The target is a DUF1311 domain-containing protein from Rhizobiaceae. Its site is a mostly helical surface of hydrophobic side chains and threonines, with a few charged residues. The binder is a 125-residue nanobody.

Target sequence: MSESTAATRALIFALLAAPLLAGAQTAHAASFDCNKPDLAADEQAICQTPALNDMDVKMVTTFDLLSGLLAMGARGSLQDQQIAWLTKRGECGADLDCLTTAYVARMADLAKVYDGLQRPQ

Starting nanobody: EVQLQASGGGFVQPGGSLRLSCAASGYTLSTTDVGWFRQAPGKEREFVSAIINIQSDITYYADSVKGRFTISRDNSKNTVYLQMNSLRAEDTATYYCAPDALGALIGPFGGYDYWGQGTQVTVSS

Predicted complex (target, then binder):
């Protein structure tokens, strides 16, 4: 009359817990794959820090947009600057303040490129 | 919907100093990323400075103001300041502060943050 009710309550509780676990979402940076097996120290810190992940998404989105708007020579220069910047970001390791400064500096530089497109000289 | 209000502008001679304030009513700025921007007549809005908190407060400055301007946060007053020293005629502009400093850098593509009315800074002899 009562023991089967306890098993039913346990199954209901387990089902409710499953949606919460399934709702967890791993951070996914735009400039690299957070699921790759050999994350460098800077990459791991970015994946584990939502604000840095957001900065990475903003940076890559801006870079991709500008790459699509620039002529071939200017696009090549932008790509070279991106490669050099990625090396400098790697030098931060897991230092969150260093990484933050790197992203702000890169976004400020990308904004200057964008401003040059709106004001042809 | 948070809108930051810049204040403290005025007229000043070249070489002078001025301190701008950025405040929000009813909201906490202690962990809010804040950017300062300026726009002179006939020019595009340009980035001046930012204060960003992840682990600690990180400050960043445009090259044109580096060494002359200092951004700071006073949590007891819920205010972000821009101390402007060694002012030049080229610093004449309307100054604005905005949340989400990085998003505000790319205005048409990065988002449409509200700028408020800004505060006028005029540097002339």
């Amino acid at each position: 009359m009562s023991e089967s009710t306890a098993a039913t309550r346990a199954l209901i509780f387990a089902l409710l817990a499953a949606p919460l676990l399934a709702g967890a979402q791993t951070a996914h940076a735009a400039s690299f794959d957070c699921n790759k097996p050999d994350l460098a120290a800077d990459e791991q810190a970015i994946c584990q820090t939502p604000a840095l992940n957001d900065m990475d998404v903003k940076m890559v989105t801006t870079f991709d947009l500008l790459s699509g708007l620039l002529a071939m020579g200017a696009r090549g220069s932008l790509q070279d600057q991106q490669i050099a910047w990625l090396t400098k970001r790697g030098e931060c390791g897991a230092d969150l303040d260093c990484l933050t400064t790197a992203y702000v500096a890169r976004m400020a530089d990308l904004a200057k490129v964008y401003d040059g497109l709106q004001r042809p000289q | 919907e948070v809108q930051l209000q810049a204040s403290g502008g005025g007229f000043v001679q070249p070489g002078g100093s001025l301190r701008l304030s950025c405040a929000a009513s009813g909201y906490t700025l202690s962990t809010t990323d804040v950017g300062w921007f300026r726009q002179a007549p006939g020019k595009e809005r340009e980035f001046v400075s930012a204060i960003i908190n992840i682990q600690s407060d990180i400050t960043y400055y445009a090259d044109s103001v580096k060494g002359r301007f200092t951004i700071s946060r006073d949590n007891s007053k819920n205010t972000v300041y821009l101390q402007m020293n060694s002012l030049r005629a080229e610093d004449t502009a309307t100054y604005y502060c905005a949340p989400d400093a990085l998003g505000a850098l790319i205005g048409p593509f990065g988002g449409y943050d509200y700028w408020g009315q800004g505060t006028q800074v005029t540097v002339s002899s």

All structures and binding effects here are computed rather than measured, and may be mistaken. Numbering runs sequentially along each chain, not by an antibody scheme. Each mutant is made from, and compared with, the best design so far, called the incumbent.

Problem: The binder's Phe109, in the CDR3 loop, rests against target Tyr114. Does Phe109→Pro make a worse binder?

Solution: No, it is predicted to bind about the same, and the incumbent stays. Proline makes no lasting target contact, so the aromatic pairing seems dispensable in this design.

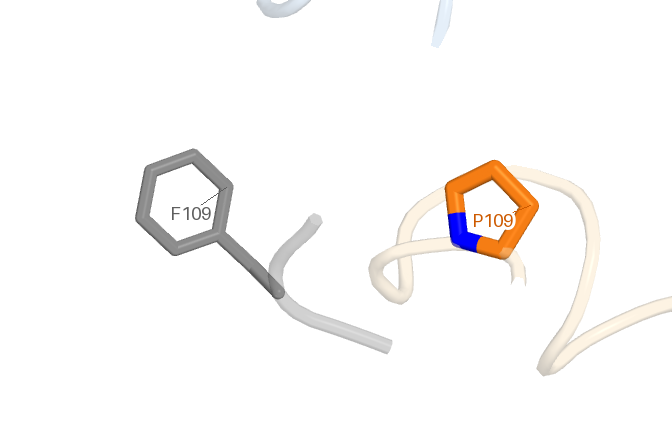
Phe109→Pro, with the old side chain gray and the new one orange; target residues, blue in other close-ups, are too distant to be drawn. Dashes in these pictures mark polar contacts in a single prediction; the text goes by what most predictions agree on, which may be fewer bonds.

Problem: Gly103 in CDR3 just grazes target Lys58. Would Gly103→Pro hurt binding?

Solution: Yes, predicted binding suffers badly, and no reliable complex emerges. Proline restricts the backbone, so it may forbid a loop shape that glycine allows. Glycine stays.

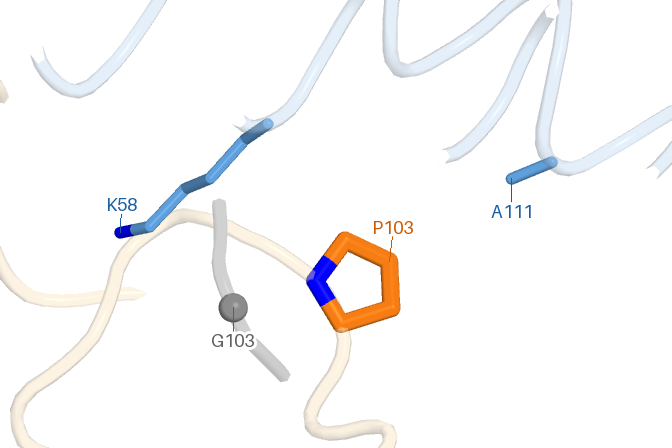
Gly103→Pro laid onto the incumbent's pose, with target Lys58 and Ala111.

Problem: The binder's Ile58, in CDR2, lies against target Asp97, Thr100 and Thr101. Does Ile58→Ser do anything to binding?

Solution: Yes, it greatly weakens predicted binding and is dropped. The mutant has no dependable placement on the target, plausibly because small, polar serine cannot cover the threonine methyl groups as isoleucine can.

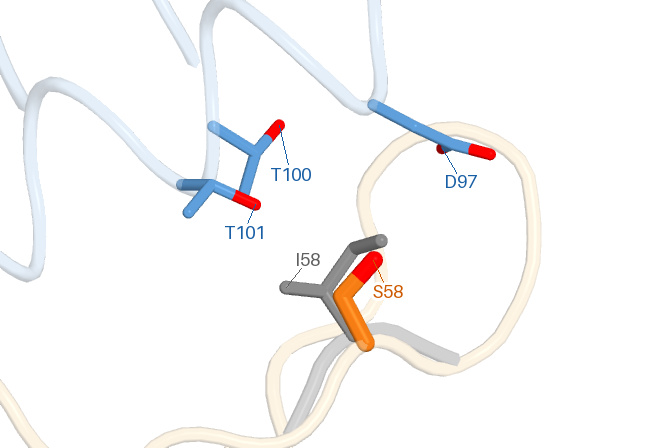
Ile58→Ser laid onto the incumbent's pose, with target Asp97, Thr100 and Thr101.

Problem: In CDR2, Ser56 hydrogen-bonds to target Asp97, which Ile58 also touches. Are Ser56→Glu and Ile58→Leu together a help, a hindrance or neither?

Solution: A large predicted hindrance, leaving the binding pose uncertain, so neither is kept. Glutamate could repel Asp97, and leucine's different branching could fit poorly, but the two effects cannot be separated.

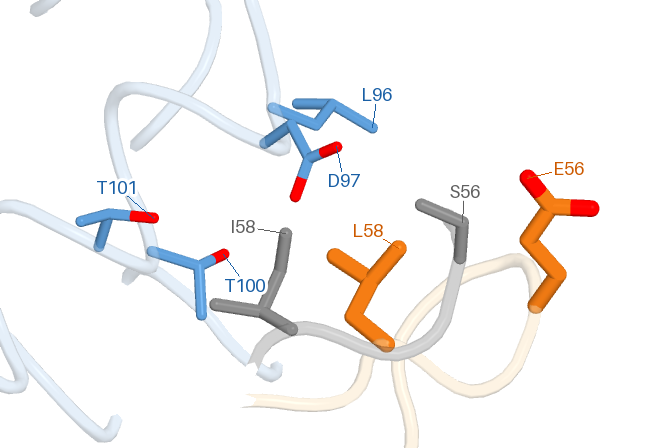
Ser56→Glu and Ile58→Leu, with target Leu96, Asp97, Thr100 and Thr101.

Problem: Gln55 in CDR2 leans on target Leu96, next to the patch that Ile58 covers. How does binding fare with Gln55→Leu plus Ile58→Asn?

Solution: Predicted binding is severely impaired, with no trustworthy pose, and both are discarded. A polar residue at position 58 may fail as serine does, although Leu55 could share the blame.

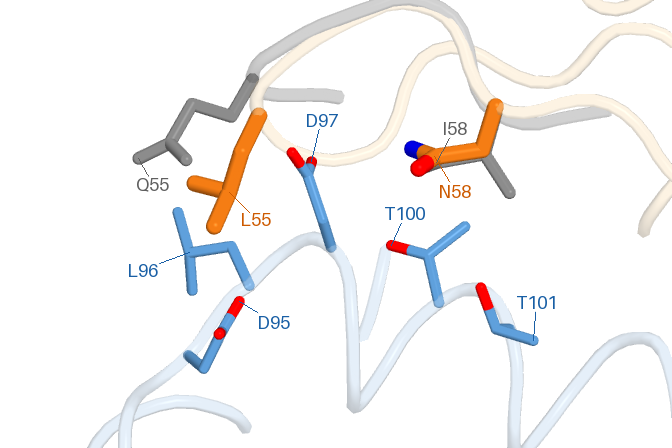
Gln55→Leu and Ile58→Asn laid onto the incumbent's pose, with target Leu96, Asp97, Thr100 and Thr101.

Problem: Leu105 in CDR3 sits against target Met107 and Ala111. Is the nanobody a worse binder after Leu105→Glu?

Solution: Yes, it is predicted to bind far worse, and finds no convincing position. Pressing a carboxylate onto nonpolar side chains would strip away its water without offering a partner, which probably explains the loss. Leucine remains.

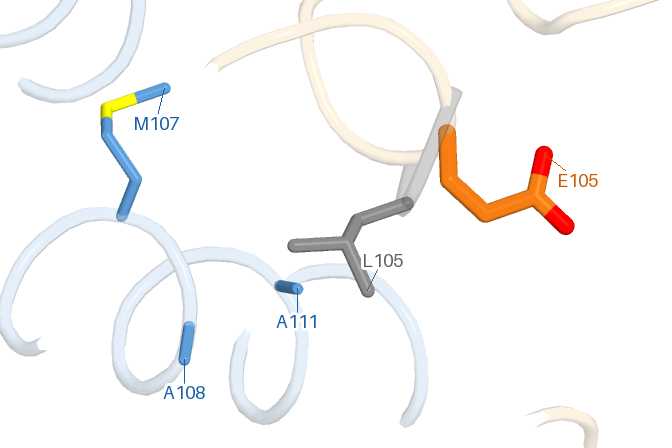
Leu105→Glu, with target Met107, Ala108 and Ala111.

Problem: Ile54 in CDR2 touches target Ala51, Leu52, Met55 and Thr100. Would Ile54→Val hurt binding?

Solution: No, it is actually predicted to help, and this mutant becomes the incumbent. Valine keeps Ala51, Leu52 and Thr100, while both it and the binder's Ile52 lose touch with Met55. The smaller branched side chain may fit more comfortably, though the contacts alone do not explain the gain.

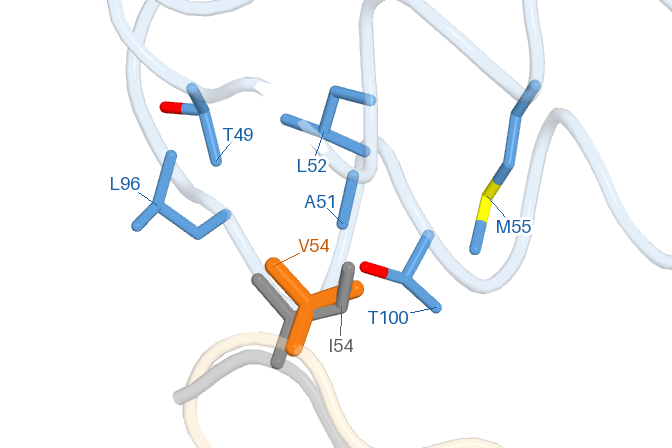
Ile54→Val, with target Ala51, Leu52, Met55 and Thr100.

Problem: Leu29 in CDR1 has no persistent contact with the target. Does Leu29→Ser do anything to binding?

Solution: Yes, it strengthens predicted binding and is carried forward with Val54. Serine makes no stable contact either. Elsewhere, the binder's Ile52 trades target Val104 for Met55, and Val54 loses target Leu52. An indirect effect on loop arrangement is possible, but the cause is unclear.

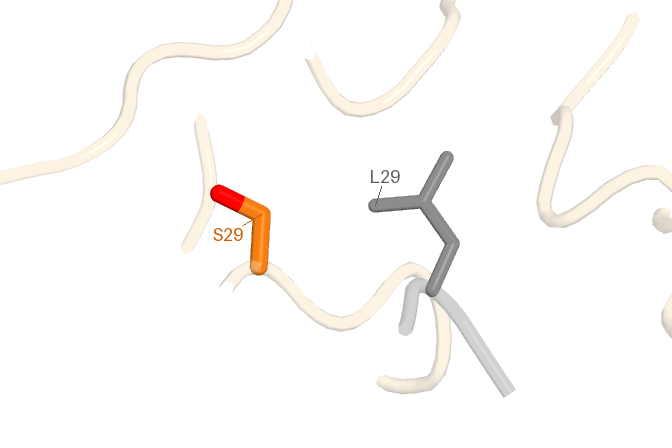
Leu29→Ser, with no target residue near enough to draw.

Problem: The binder's Gln55 still rests on target Leu96. What is the verdict on Gln55→Phe: help, hindrance or neither?

Solution: A major predicted hindrance, so glutamine stays. Phenylalanine also reaches Leu96, but the binder's Ser56 loses its backbone hydrogen bond to target Asp97. Binder Ile58 and Leu102 also part from target Thr101 and Tyr103, respectively. The rigid, nonpolar ring may unseat CDR2.

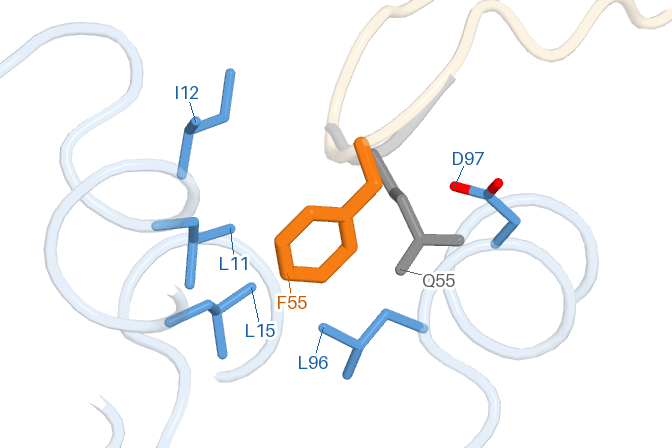
Gln55→Phe, with target Leu11, Ile12, Leu15, Leu96 and Asp97.

Problem: Pro108 in CDR3 touches target Tyr114 in the starting design but has no regular partner in the incumbent. How would you characterise binding after Pro108→Leu?

Solution: Predicted binding is essentially unchanged, and the incumbent stands. Leucine only brushes target Ala111 and Tyr114. The binder's Phe109 gains contact with Ala111 and a backbone hydrogen bond to Tyr114, while its Ile106 loses target Thr62, so the shifts may cancel.

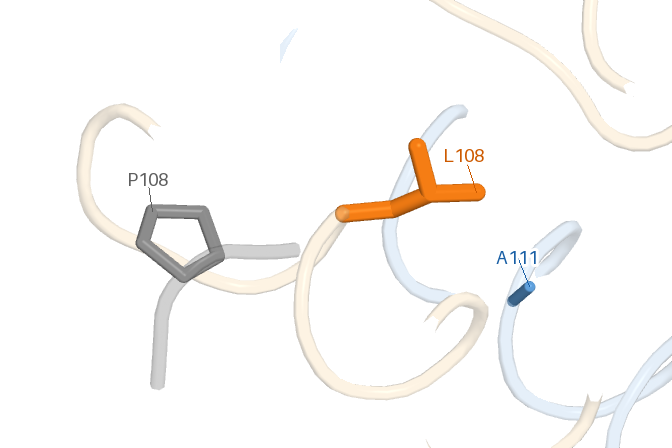
Pro108→Leu, with target Ala111.

Problem: Ile106 in CDR3 contacts target Thr62, Ala111 and Tyr114, while nearby Pro108 holds on to nothing. Do Ile106→Glu and Pro108→Leu together make a worse binder?

Solution: No, the mutant is predicted to bind better, and both substitutions enter the incumbent. Glu106 lies against target Lys58, without an evident salt bridge, and Leu108 skims Ala111 and Tyr114. The binder's Phe109 gains target Leu110 and Ala111, and framework Phe47 gains target Ala108. Binder Ile52 and Ile58 lose Met55 and Thr101, respectively.

Since Leu108 alone is neutral, the gain seems to need the change at 106, by itself or in combination. Replacing isoleucine with a long polar side chain may let CDR3 resettle and seat Phe109 more fully.

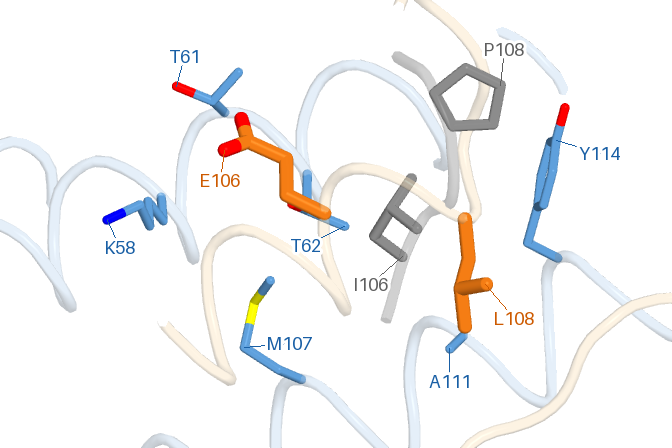
Ile106→Glu and Pro108→Leu, with target Lys58, Thr62, Ala111 and Tyr114.

Problem: The binder's Gln55 keeps its contact with target Leu96. Would Gln55→Arg hurt binding?

Solution: No, it is predicted to be essentially neutral, and is not adopted. Arginine retains Leu96 and adds packing and a salt bridge with target Asp97. A flexible polar side chain seems acceptable here, but the ion pair may barely repay the cost of displacing water.

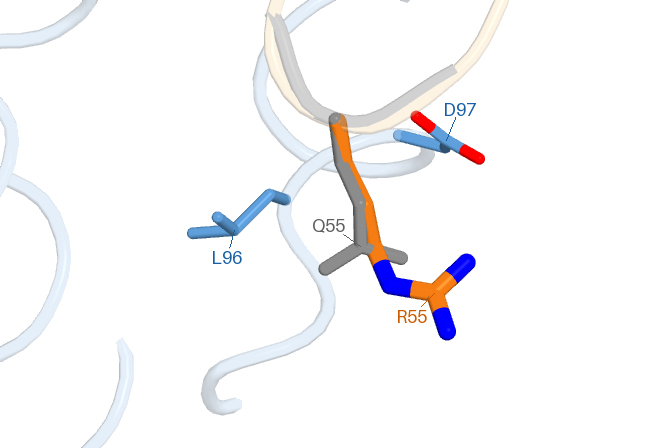
Gln55→Arg, with target Leu96 and Asp97.

Problem: Leu102 in CDR3 nestles among target Met55, Tyr103, Val104 and Met107. Does Leu102→Phe do anything to binding?

Solution: Not really: the predicted effect is neutral, and leucine stays. Phenylalanine keeps those partners and reaches target Lys58, which loses its salt bridge with binder Asp100. Binder Glu106 gains Met107. The patch apparently accepts a larger hydrophobe without rewarding it.

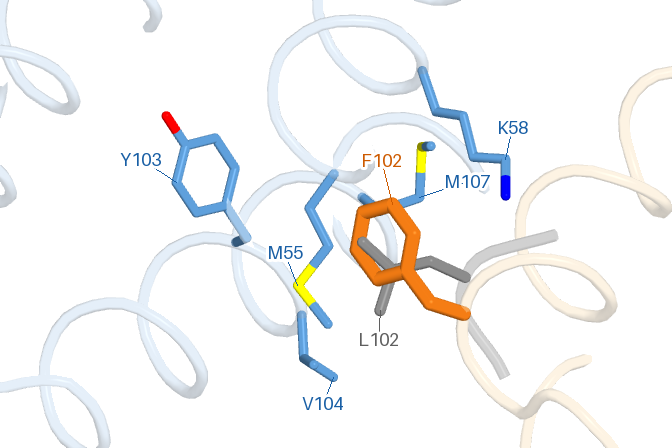
Leu102→Phe, with target Met55, Lys58, Tyr103, Val104 and Met107.

Problem: With the binder's Leu102 on that same nonpolar patch, is Leu102→Arg a help, a hindrance or neither?

Solution: A severe predicted hindrance, and it is rejected. Arginine holds only target Met55, and binder Phe109 loses target Leu65. The charged group probably cannot settle on a surface that suits leucine and phenylalanine.

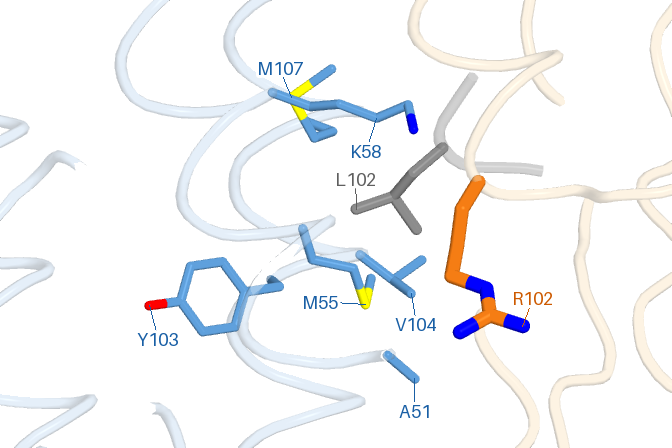
Leu102→Arg, with target Met55, Tyr103, Val104 and Met107.

Problem: The binder's Leu105 touches target Met107, part of the patch under Leu102. What happens to binding with Leu102→Gly plus Leu105→Ile?

Solution: Predicted binding is heavily impaired, so both leucines remain. Gly102 scarcely reaches target Val104 and Met107. Ile105 keeps Met107 and adds Thr62, and binder Ile58 regains Thr101. Removing the side chain at 102 is the likelier cause, though neither substitution is tested alone.

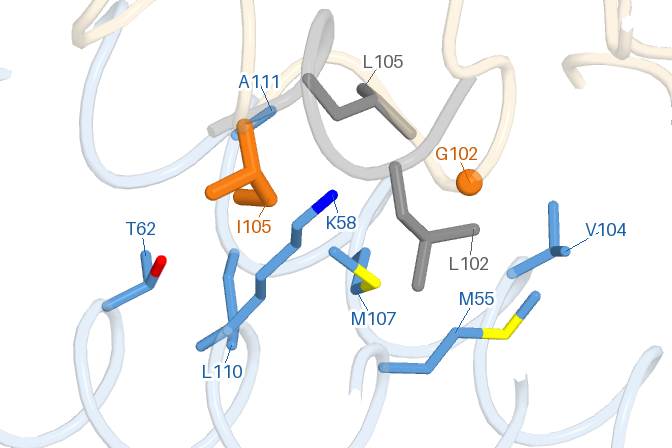
Leu102→Gly and Leu105→Ile, with target Met55, Thr62, Val104 and Met107.

Problem: The binder's Glu106 lies alongside target Lys58. Does Glu106→Lys make a worse binder than the incumbent?

Solution: No, it is predicted to bind about as well, and glutamate is retained. Lysine still touches Lys58 and adds target Thr61. Tolerance of the reversed charge suggests that attraction to Lys58 is not what makes glutamate useful.

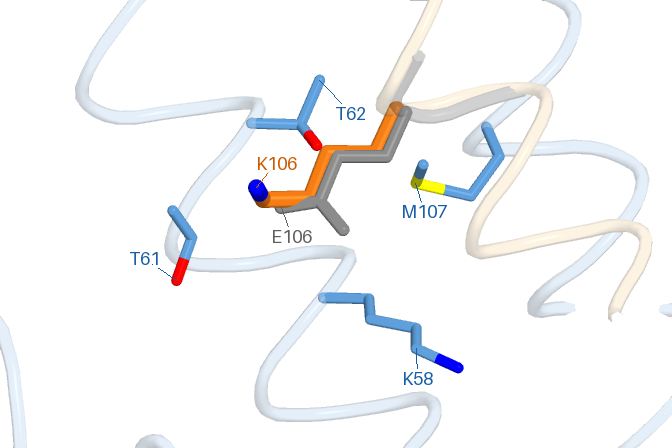
Glu106→Lys, with target Lys58, Thr61, Thr62 and Met107.

The best design overall carries Leu29→Ser, Ile54→Val, Ile106→Glu and Pro108→Leu. It is predicted to bind far better than the starting nanobody, with a confidently modelled interface.

Final sequence: EVQLQASGGGFVQPGGSLRLSCAASGYTSSTTDVGWFRQAPGKEREFVSAIINVQSDITYYADSVKGRFTISRDNSKNTVYLQMNSLRAEDTATYYCAPDALGALEGLFGGYDYWGQGTQVTVSS

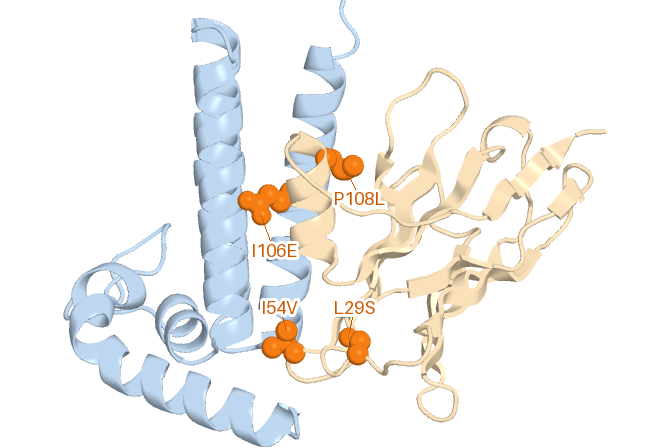
The whole final complex, with the target pale blue, the binder pale orange and the side chains that differ from the start as orange spheres.

Against this target, the predictions favor a hydrophobic core supplied by CDR3. Leucine or phenylalanine at 102 covers target Met55, Tyr103, Val104 and Met107, with Leu105 also on Met107. Binder Phe109 ends up spread across target Thr62, Leu65, Leu66, Leu110, Ala111 and Tyr114, though its only test, in the starting design, shows no need for it. At 106, a long polar residue of either charge is favored, at least alongside Leu108.

In CDR2, the predictions favor compact valine at 54, flexible glutamine or arginine at 55, and isoleucine at 58 against target Asp97 and Thr100, with Ser56 hydrogen-bonding to Asp97. Serine at 29 in CDR1 seems to help indirectly. Framework Phe47 and Tyr60 add packing, and binder Asp63 and Asp100 form salt bridges with target Lys112 and Lys58, but none of these positions is varied.

The substitutions to avoid, on these predictions, are those that put charge on the nonpolar patch (Arg102, Glu105), a small polar residue at 58, phenylalanine at 55 or proline at 103, and probably any that strip position 102 of its side chain.